Designing a minibinder against a GAF and ANTAR domain-containing protein

A lone phenylalanine, set in a loop between a strand and a helix, marks one end of the binding site on this GAF and ANTAR domain-containing protein from Nocardiaceae. From there the strand offers an exposed backbone edge, and the helix beside it a face rich in leucine and alanine. The starting design, a 70-residue minibinder, lays its second strand along that edge and its first helix against the target's helix.

Target sequence: MFSAVWTHHTVVIDDLRTEQRWPEFAAAVLASTPIRSCMSIQLYTSDLELGALNLHSETPYAFDETAQDLALVLGAHAAIALNTARRGEQFRSALASRDIIGQAKGMIIERYDTNAVNAFEILRKLSQDANIPLTTVAQQLVDADHPAP

Starting design: MKKKQTEVAIIAKVGNLIISLFSRDNDLSEENLQEIAEQLAVALKIFAKHLSGDPDAEPSFTLKVKFSKQ

In silico complex, binder last:
């Protein structure tokens, strides 16, 4: 199950009784549960695997287009929640880092009349050119902008 | 004993749907799981309203947590 999820962003099985992509998985689920359809969403940020959101229904074809769209919204919330929880042991520094990058991007967007993508690219390039961590560059930019009111 | 592999399953049932969330995070606390459940509740209500066809429905769900390792 997890191997299929990690190789696909979203997997929908309309009916386990006719599923041919993963016949051993389908047989195992049908043997032990009343499940007929399922949907699986791989949860990740960048290249980091967070987990999977699995939805199961006793009705075949339960995941129509609207259900898939809503499931993707649920998946996005789950990924955010998992990322927040996963960072619990590293929150001591990571919260400050996330906020400071956001502040630096906001500053660049406003002061240079640009967008978030370009603002992040500017930060990334500064970090690369100076061989300084991205969060350090972001902190330096924010500090330079607010040295003394 | 440096780290612990914890697979967490949050299981909600909404009508005939079973929704499971698996995580390979090593350090999910009960408080983290409660926060995850609260963040998911809004999306679960939207999902349940779609299935019921009633925009005023108040779906019920059960949160279950499983720790799988160690």

All structures and outcomes described here are computed, and none has been measured in an experiment. Each trial mutates the binder and is compared with the parent, the best design up to that point.

Trial 1. With S20->Q and N32->Q, predicted affinity rises. Position 20, in the binder's pairing strand, keeps its backbone hydrogen bond to target N54. In the binder's helix, N32 rests on target A85, whereas Q32 only grazes A85 and E89. Glutamine offers a longer polar reach, but these contacts do not explain the gain. Both mutations are carried forward.

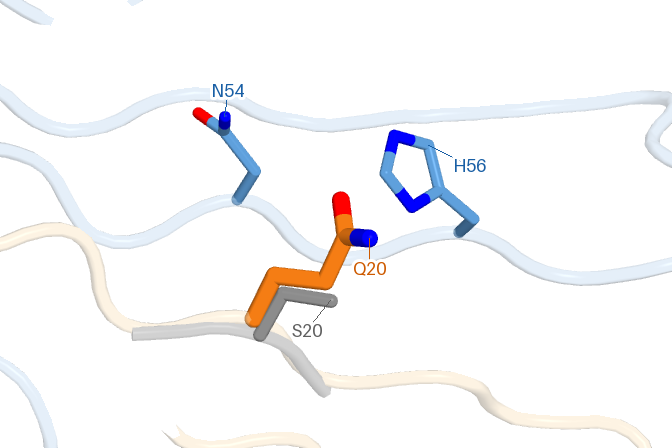
S20->Q beside target N54 and H56, with the old side chain in gray, the new one in orange and target residues in blue. The close-ups each come from a single predicted structure, whose polar contacts are dashed; some don't hold up in repeat predictions, and the text doesn't count them.

Trial 2. The combination I19->A, R24->K and D25->E is predicted to destabilize the complex severely. In the parent, strand residue I19 lies against target L55 and L74, while loop residues R24 and D25 form salt bridges with target E49 and R86. The variant has no reliable pose. Since both loop mutations preserve charge, the loss of nonpolar bulk at 19 is the likeliest cause, though it is not tested alone.

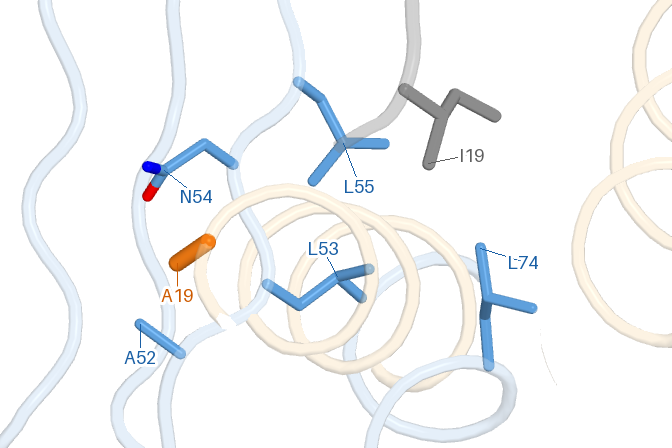
I19->A, with the variant laid onto the parent's pose, near target L53, N54, L55 and L74.

Trial 3. Predicted affinity falls with S23->A, D25->P and L40->A. Binder A23 settles against target L82, which serine only brushes, but P25 gives up the salt bridge to target R86. In the helix, L40 covers target H77 and A78, whereas A40 scarcely reaches A81. The pose shifts, and binder I19 and H50 lose target L74 and A67, respectively. The missing charge and the smaller helix side chain could each contribute.

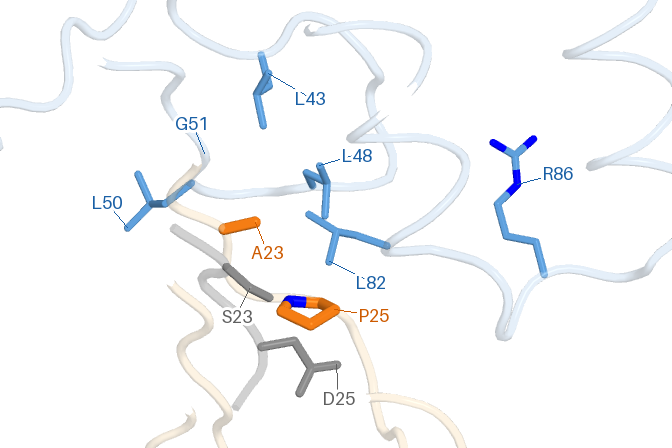
S23->A and D25->P near target L50, G51, L82 and R86.

Trial 4. F22->V alone leaves predicted affinity essentially unchanged. The ring's contact with target N54 disappears, while the backbone hydrogen bond to target A52 survives. Binder Q20 gains a hydrogen bond to N54, and contacts with target A67 and L74 rearrange. This strand position appears to contribute through its backbone, with little need for a ring. The parent stays.

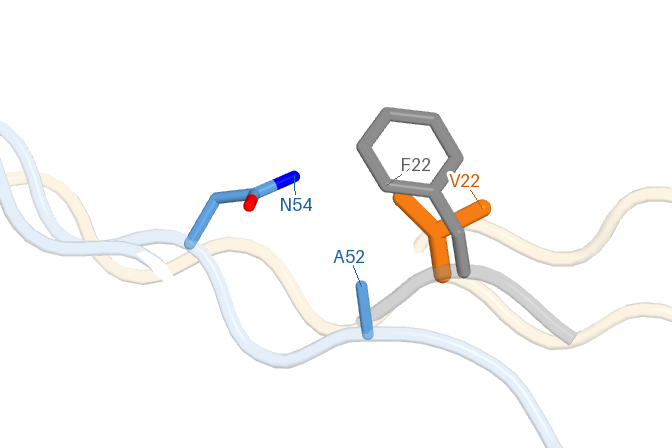
F22->V next to target A52 and N54.

Trial 5. Together, N16->G, R24->F and H50->Y make little difference to predicted affinity. Binder G16 keeps the backbone bond to target E58 without asparagine's packing. F24 trades the salt bridge with target E49 for packing on L50 and G51. In the binder's helix, Y50 retains target T66 and L70 but not A67. Gains and losses may cancel, and the set is not kept.

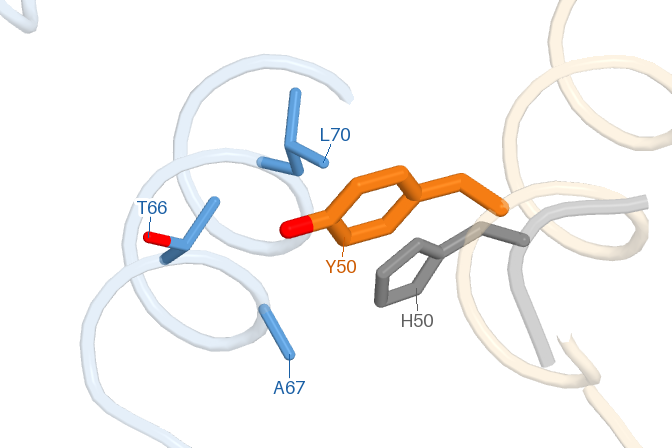
H50->Y near target T66, A67 and L70, with the parent laid onto the new pose.

Trial 6. The set L21->F, F22->E and L44->I is predicted to leave the complex about as stable as before. In the strand, F21 still meets target A78 and L82 and reaches target L43 in place of L53. Binder E22 loses the packing on target N54 but holds the backbone bond to A52, again suggesting a tolerant position. Helix residue I44 touches target L74 just as leucine does. The parent is retained.

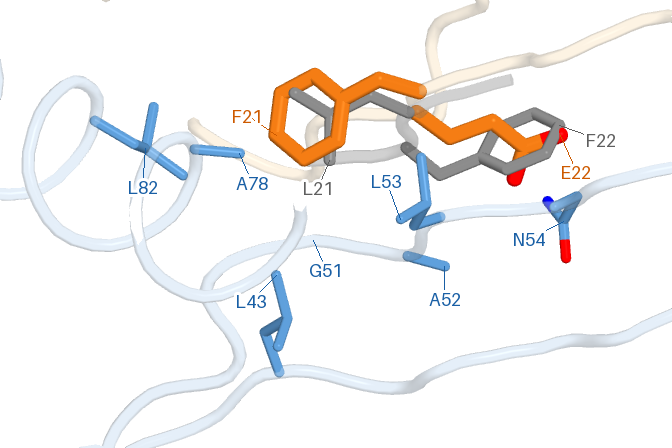
L21->F and F22->E among target L43, A52, L53, N54, A78 and L82.

Trial 7. When N16->A, I19->Q and F22->H are combined, predicted affinity falls sharply. No dependable pose emerges, so new contacts cannot be read. Position 22 has accepted valine and glutamate, and 16 has accepted glycine, which points suspicion at 19. A polar amide would be a poor replacement for isoleucine against target L55 and L74, although the three effects are not separated.

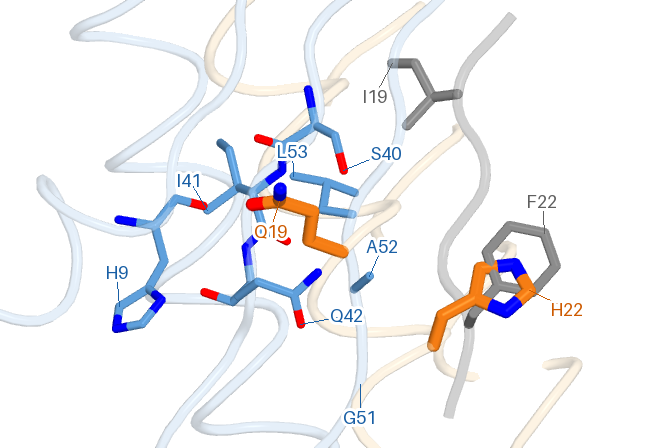
F22->H and I19->Q, with the variant laid onto the parent's pose, near target I41, Q42, G51, A52 and L53.

Trial 8. N16->G, F22->V and F47->V are together predicted to stabilize the complex. Binder positions 16 and 22 keep their backbone bonds to target E58 and A52. In the helix, F47 spreads across target L55, F63, A67, L70 and A71, while the smaller V47 rests on L74. Binder L51 gains target A67 and S23 gains L82, as I19 and L21 shed some packing. The other two mutations have appeared in neutral trials, so valine may let the helix seat better, but that is an inference. All three enter the parent.

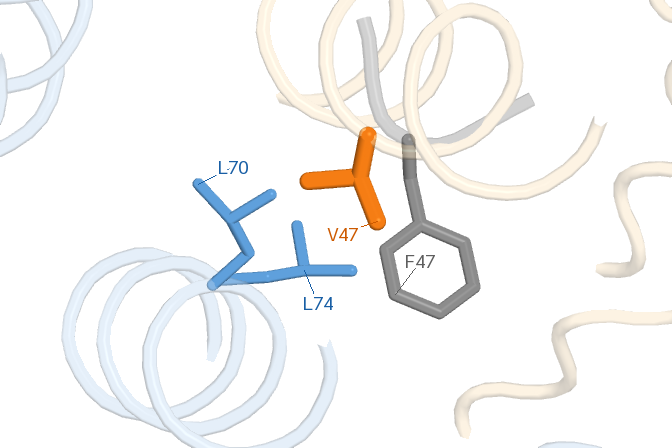
F47->V beside target L70 and L74, with the parent laid onto the new pose.

Trial 9. Predicted affinity rises steeply with R24->F, A43->D and L44->I. Binder R24 by now only skims target L50, whereas F24 lies across E49, L50 and G51 and forms a backbone bond to L50. In the helix, A43 hardly reaches target L74 and H77; D43 packs against both and hydrogen bonds to H77, a natural partner for a carboxylate. Binder I44 stays on L74, and I36, L40 and I46 gain target A81, L74 and L70, respectively, though L17 and S23 lose contacts. Only A43->D is new, but the others now act in a different parent, so credit stays shared. All three are adopted.

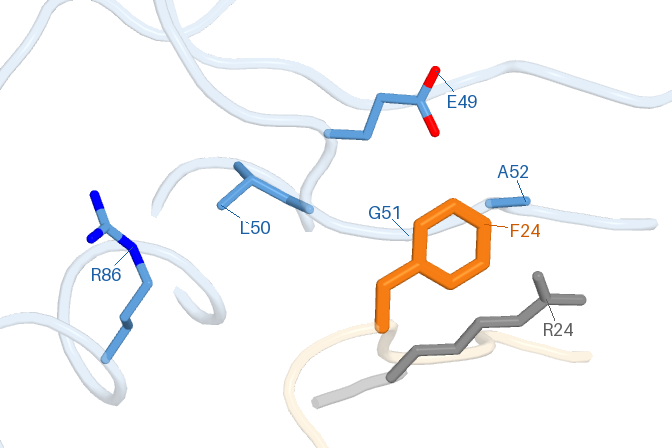
R24->F with target E49, L50, G51, A52 and R86.

Trial 10. The single mutation L51->V is predicted to stabilize the complex. Leucine at this helix position touches target F63 and A67. Valine keeps only F63, and binder L17 regains its own contact with that ring. A shorter nonpolar side chain plausibly leaves room for the binder's strand and helix to close around F63 together. This variant becomes the parent.

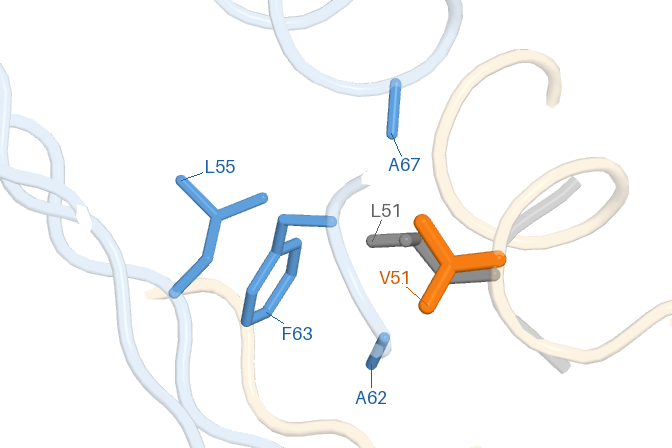
L51->V among target L55, A62, F63 and A67.

Trial 11. V51->Q lowers predicted affinity. Glutamine hydrogen bonds to the backbone of target A62 but abandons F63, and binder V47 loses target L74. The new polar bond apparently does not repay the lost nonpolar packing, so valine stays.

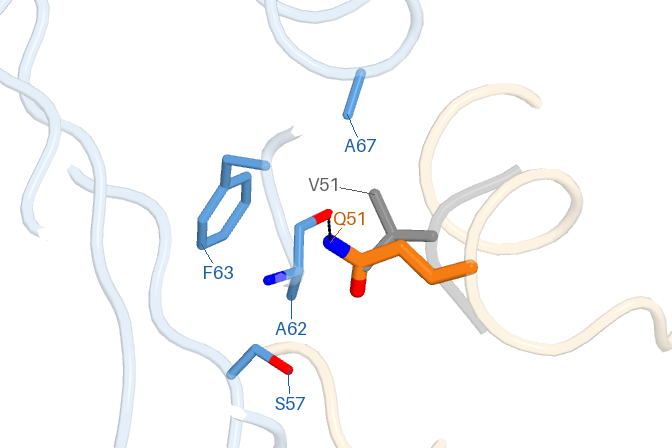
V51->Q near target S57, A62, F63 and A67.

Trial 12. G16->K, Q32->Y and I44->M are predicted to destabilize the complex. Binder K16 keeps the backbone bond to target E58 and adds packing there. Y32 lies along target A85, G88, E89 and R92, where glutamine makes only glancing contact, and M44 remains on target L74. The contacts do not account for the loss, and they show that a larger footprint need not improve a design.

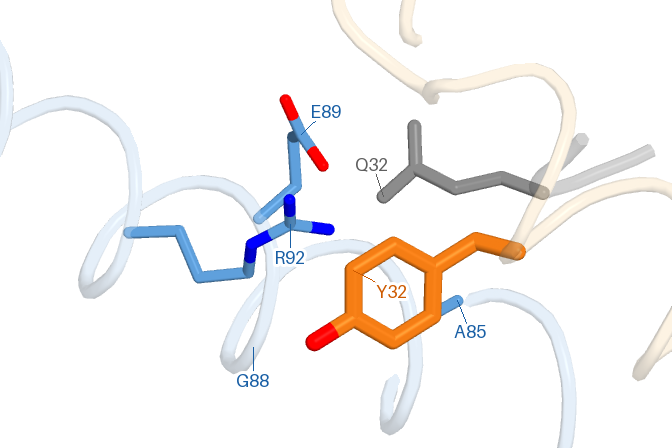
Q32->Y alongside target A85, G88, E89 and R92.

Trial 13. With Q34->R, V47->I and F61->E, predicted affinity drops. Binder positions 34 and 61 have no lasting contact with the target before or after. Binder I47 keeps target L70 but exchanges L74 for L55 and A71, partly resembling the earlier phenylalanine, and the strand's packing rearranges. Extra bulk at 47 may be unwelcome, or glutamate in the binder's third strand may weaken its own fold.

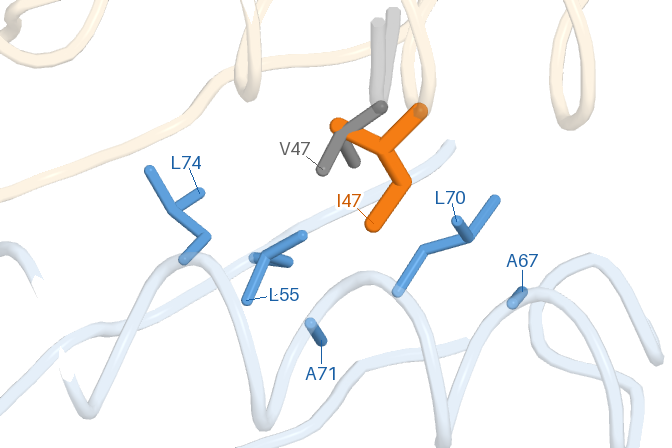
V47->I among target L55, A67, L70, A71 and L74.

Trial 14. Q20->E, S23->V and V42->P have no clear effect on predicted affinity. Binder E20 preserves both the backbone and side-chain bonds to target N54, and V23 packs against target L82. Position 42 stays clear of the target, though proline generally strains a helix. Binder F24 and D25 gain backbone hydrogen bonds to target R86, and D27 a salt bridge to it. Any benefit may be offset by the proline, and the parent stands.

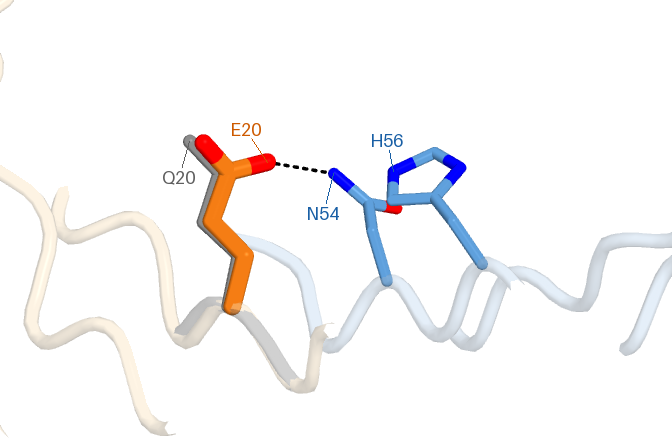
Q20->E beside target N54 and H56.

Trial 15. The mutations L17->M, I44->T and I46->M are predicted to destabilize the complex. Binder L17, I44 and I46 sit firmly on target F63, L74 and L70, respectively, and each replacement makes only light contact. Flexible methionines and a smaller, polar threonine probably fit this nonpolar surface less snugly, though their shares of the loss are unknown.

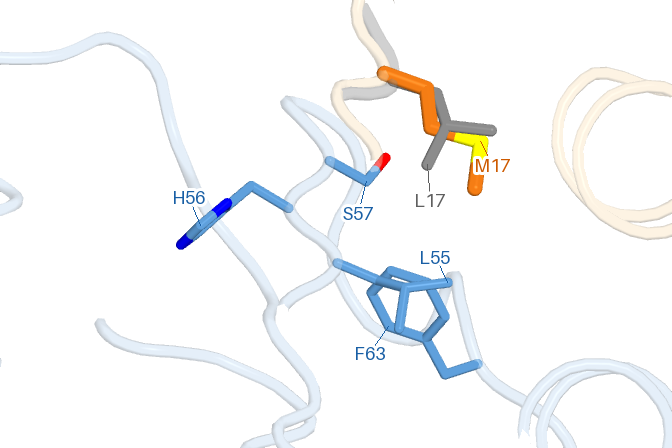
L17->M near target L55, H56, S57 and F63.

Trial 16. Predicted affinity falls a long way with G16->Q, I19->F and F24->V. The pose shifts, and none of the three positions holds a stable contact, so their links to target E58, L55 and the E49 to G51 stretch vanish. Binder Q20, L21 and D43 also lose contacts with target N54, A78 and H77. A ring at 19 may be too large for the paired strand, but the loop mutations could also be responsible.

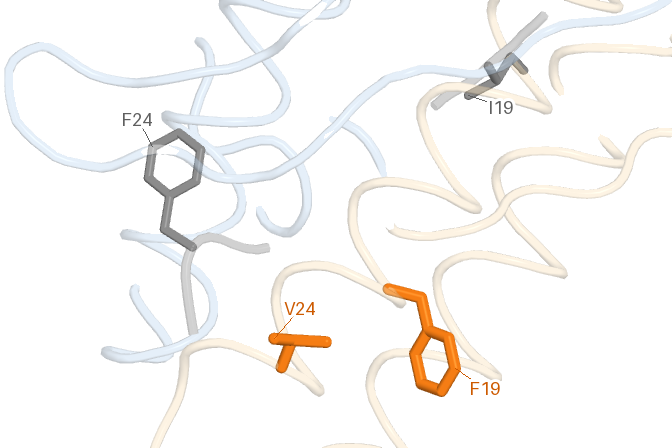
F24->V and I19->F, with the parent laid onto the new pose and no target residue close enough to be drawn.

Trial 17. L17->Q with V51->W is predicted to destabilize the complex greatly. Binder Q17 leaves target F63 to pack on and hydrogen bond with S57. W51 spans target L55, F63 and A67, while binder I46 loses target L70. The indole may prop the helix away just as the strand gives up its hold on F63, but neither mutation is isolated.

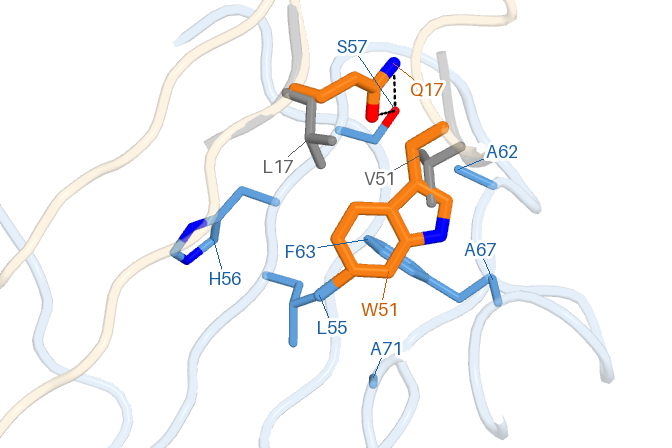
V51->W and L17->Q around target L55, S57, F63 and A67.

Trial 18. After I18->R, predicted affinity holds roughly steady. This strand position bonds to target H56 through its backbone with either side chain, which probably explains the tolerance. Binder Q20 loses its side-chain bond to target N54 and D43 its packing on H77, at no evident cost. The mutation is not kept.

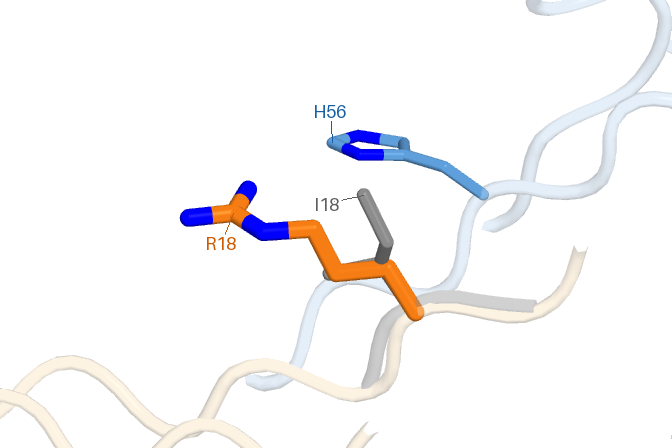
I18->R next to target H56.

The best design overall comes from trial 10, with predicted affinity far above the start and a confidently modelled interface. It carries N16->G, S20->Q, F22->V, R24->F, N32->Q, A43->D, L44->I, F47->V and L51->V.

Final design: MKKKQTEVAIIAKVGGLIIQLVSFDNDLSEEQLQEIAEQLAVDIKIVAKHVSGDPDAEPSFTLKVKFSKQ

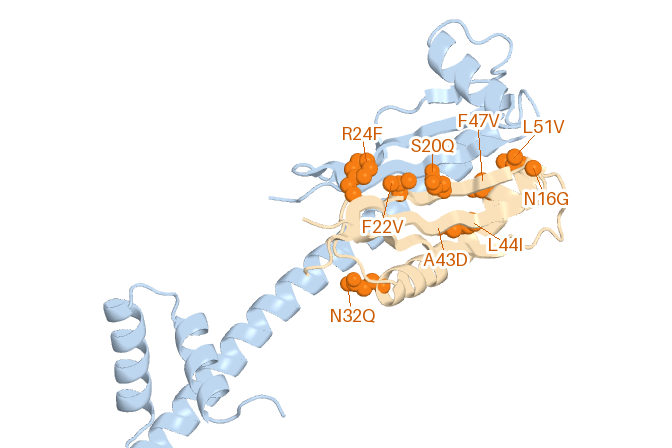
The whole final complex, with the target in pale blue, the binder in pale orange and side chains that differ from the start as orange spheres.

The predictions favor a binder that pairs with the target's strand, using backbone bonds from positions 16, 18, 20, 22 and 24 to target E58, H56, N54, A52 and L50. Side chains at 18, 20 and 22 can vary, and the best design has glycine at 16 and phenylalanine at 24. The intervening residues are best kept nonpolar: leucine at 17 for target F63, isoleucine at 19 for L55, and leucine or phenylalanine at 21 for A78. Every set that replaces I19, whether with a smaller, polar or aromatic residue, brings a large predicted loss, although always alongside other mutations.

On the binder's helix, the predictions favor aliphatic side chains at 36, 40, 44, 46 and 47 against target A81, A78, L74 and L70, with valine at 47. Polar residues flank them, D43 bonding to target H77 and H50 to target D64. The clearest single preference is at 51, where valine against target F63 outperforms both leucine and glutamine. The changes to avoid are bulky side chains at 47 and 51, trimming the nonpolar residues at 40 and 44, and trading packing on target F63 for a hydrogen bond.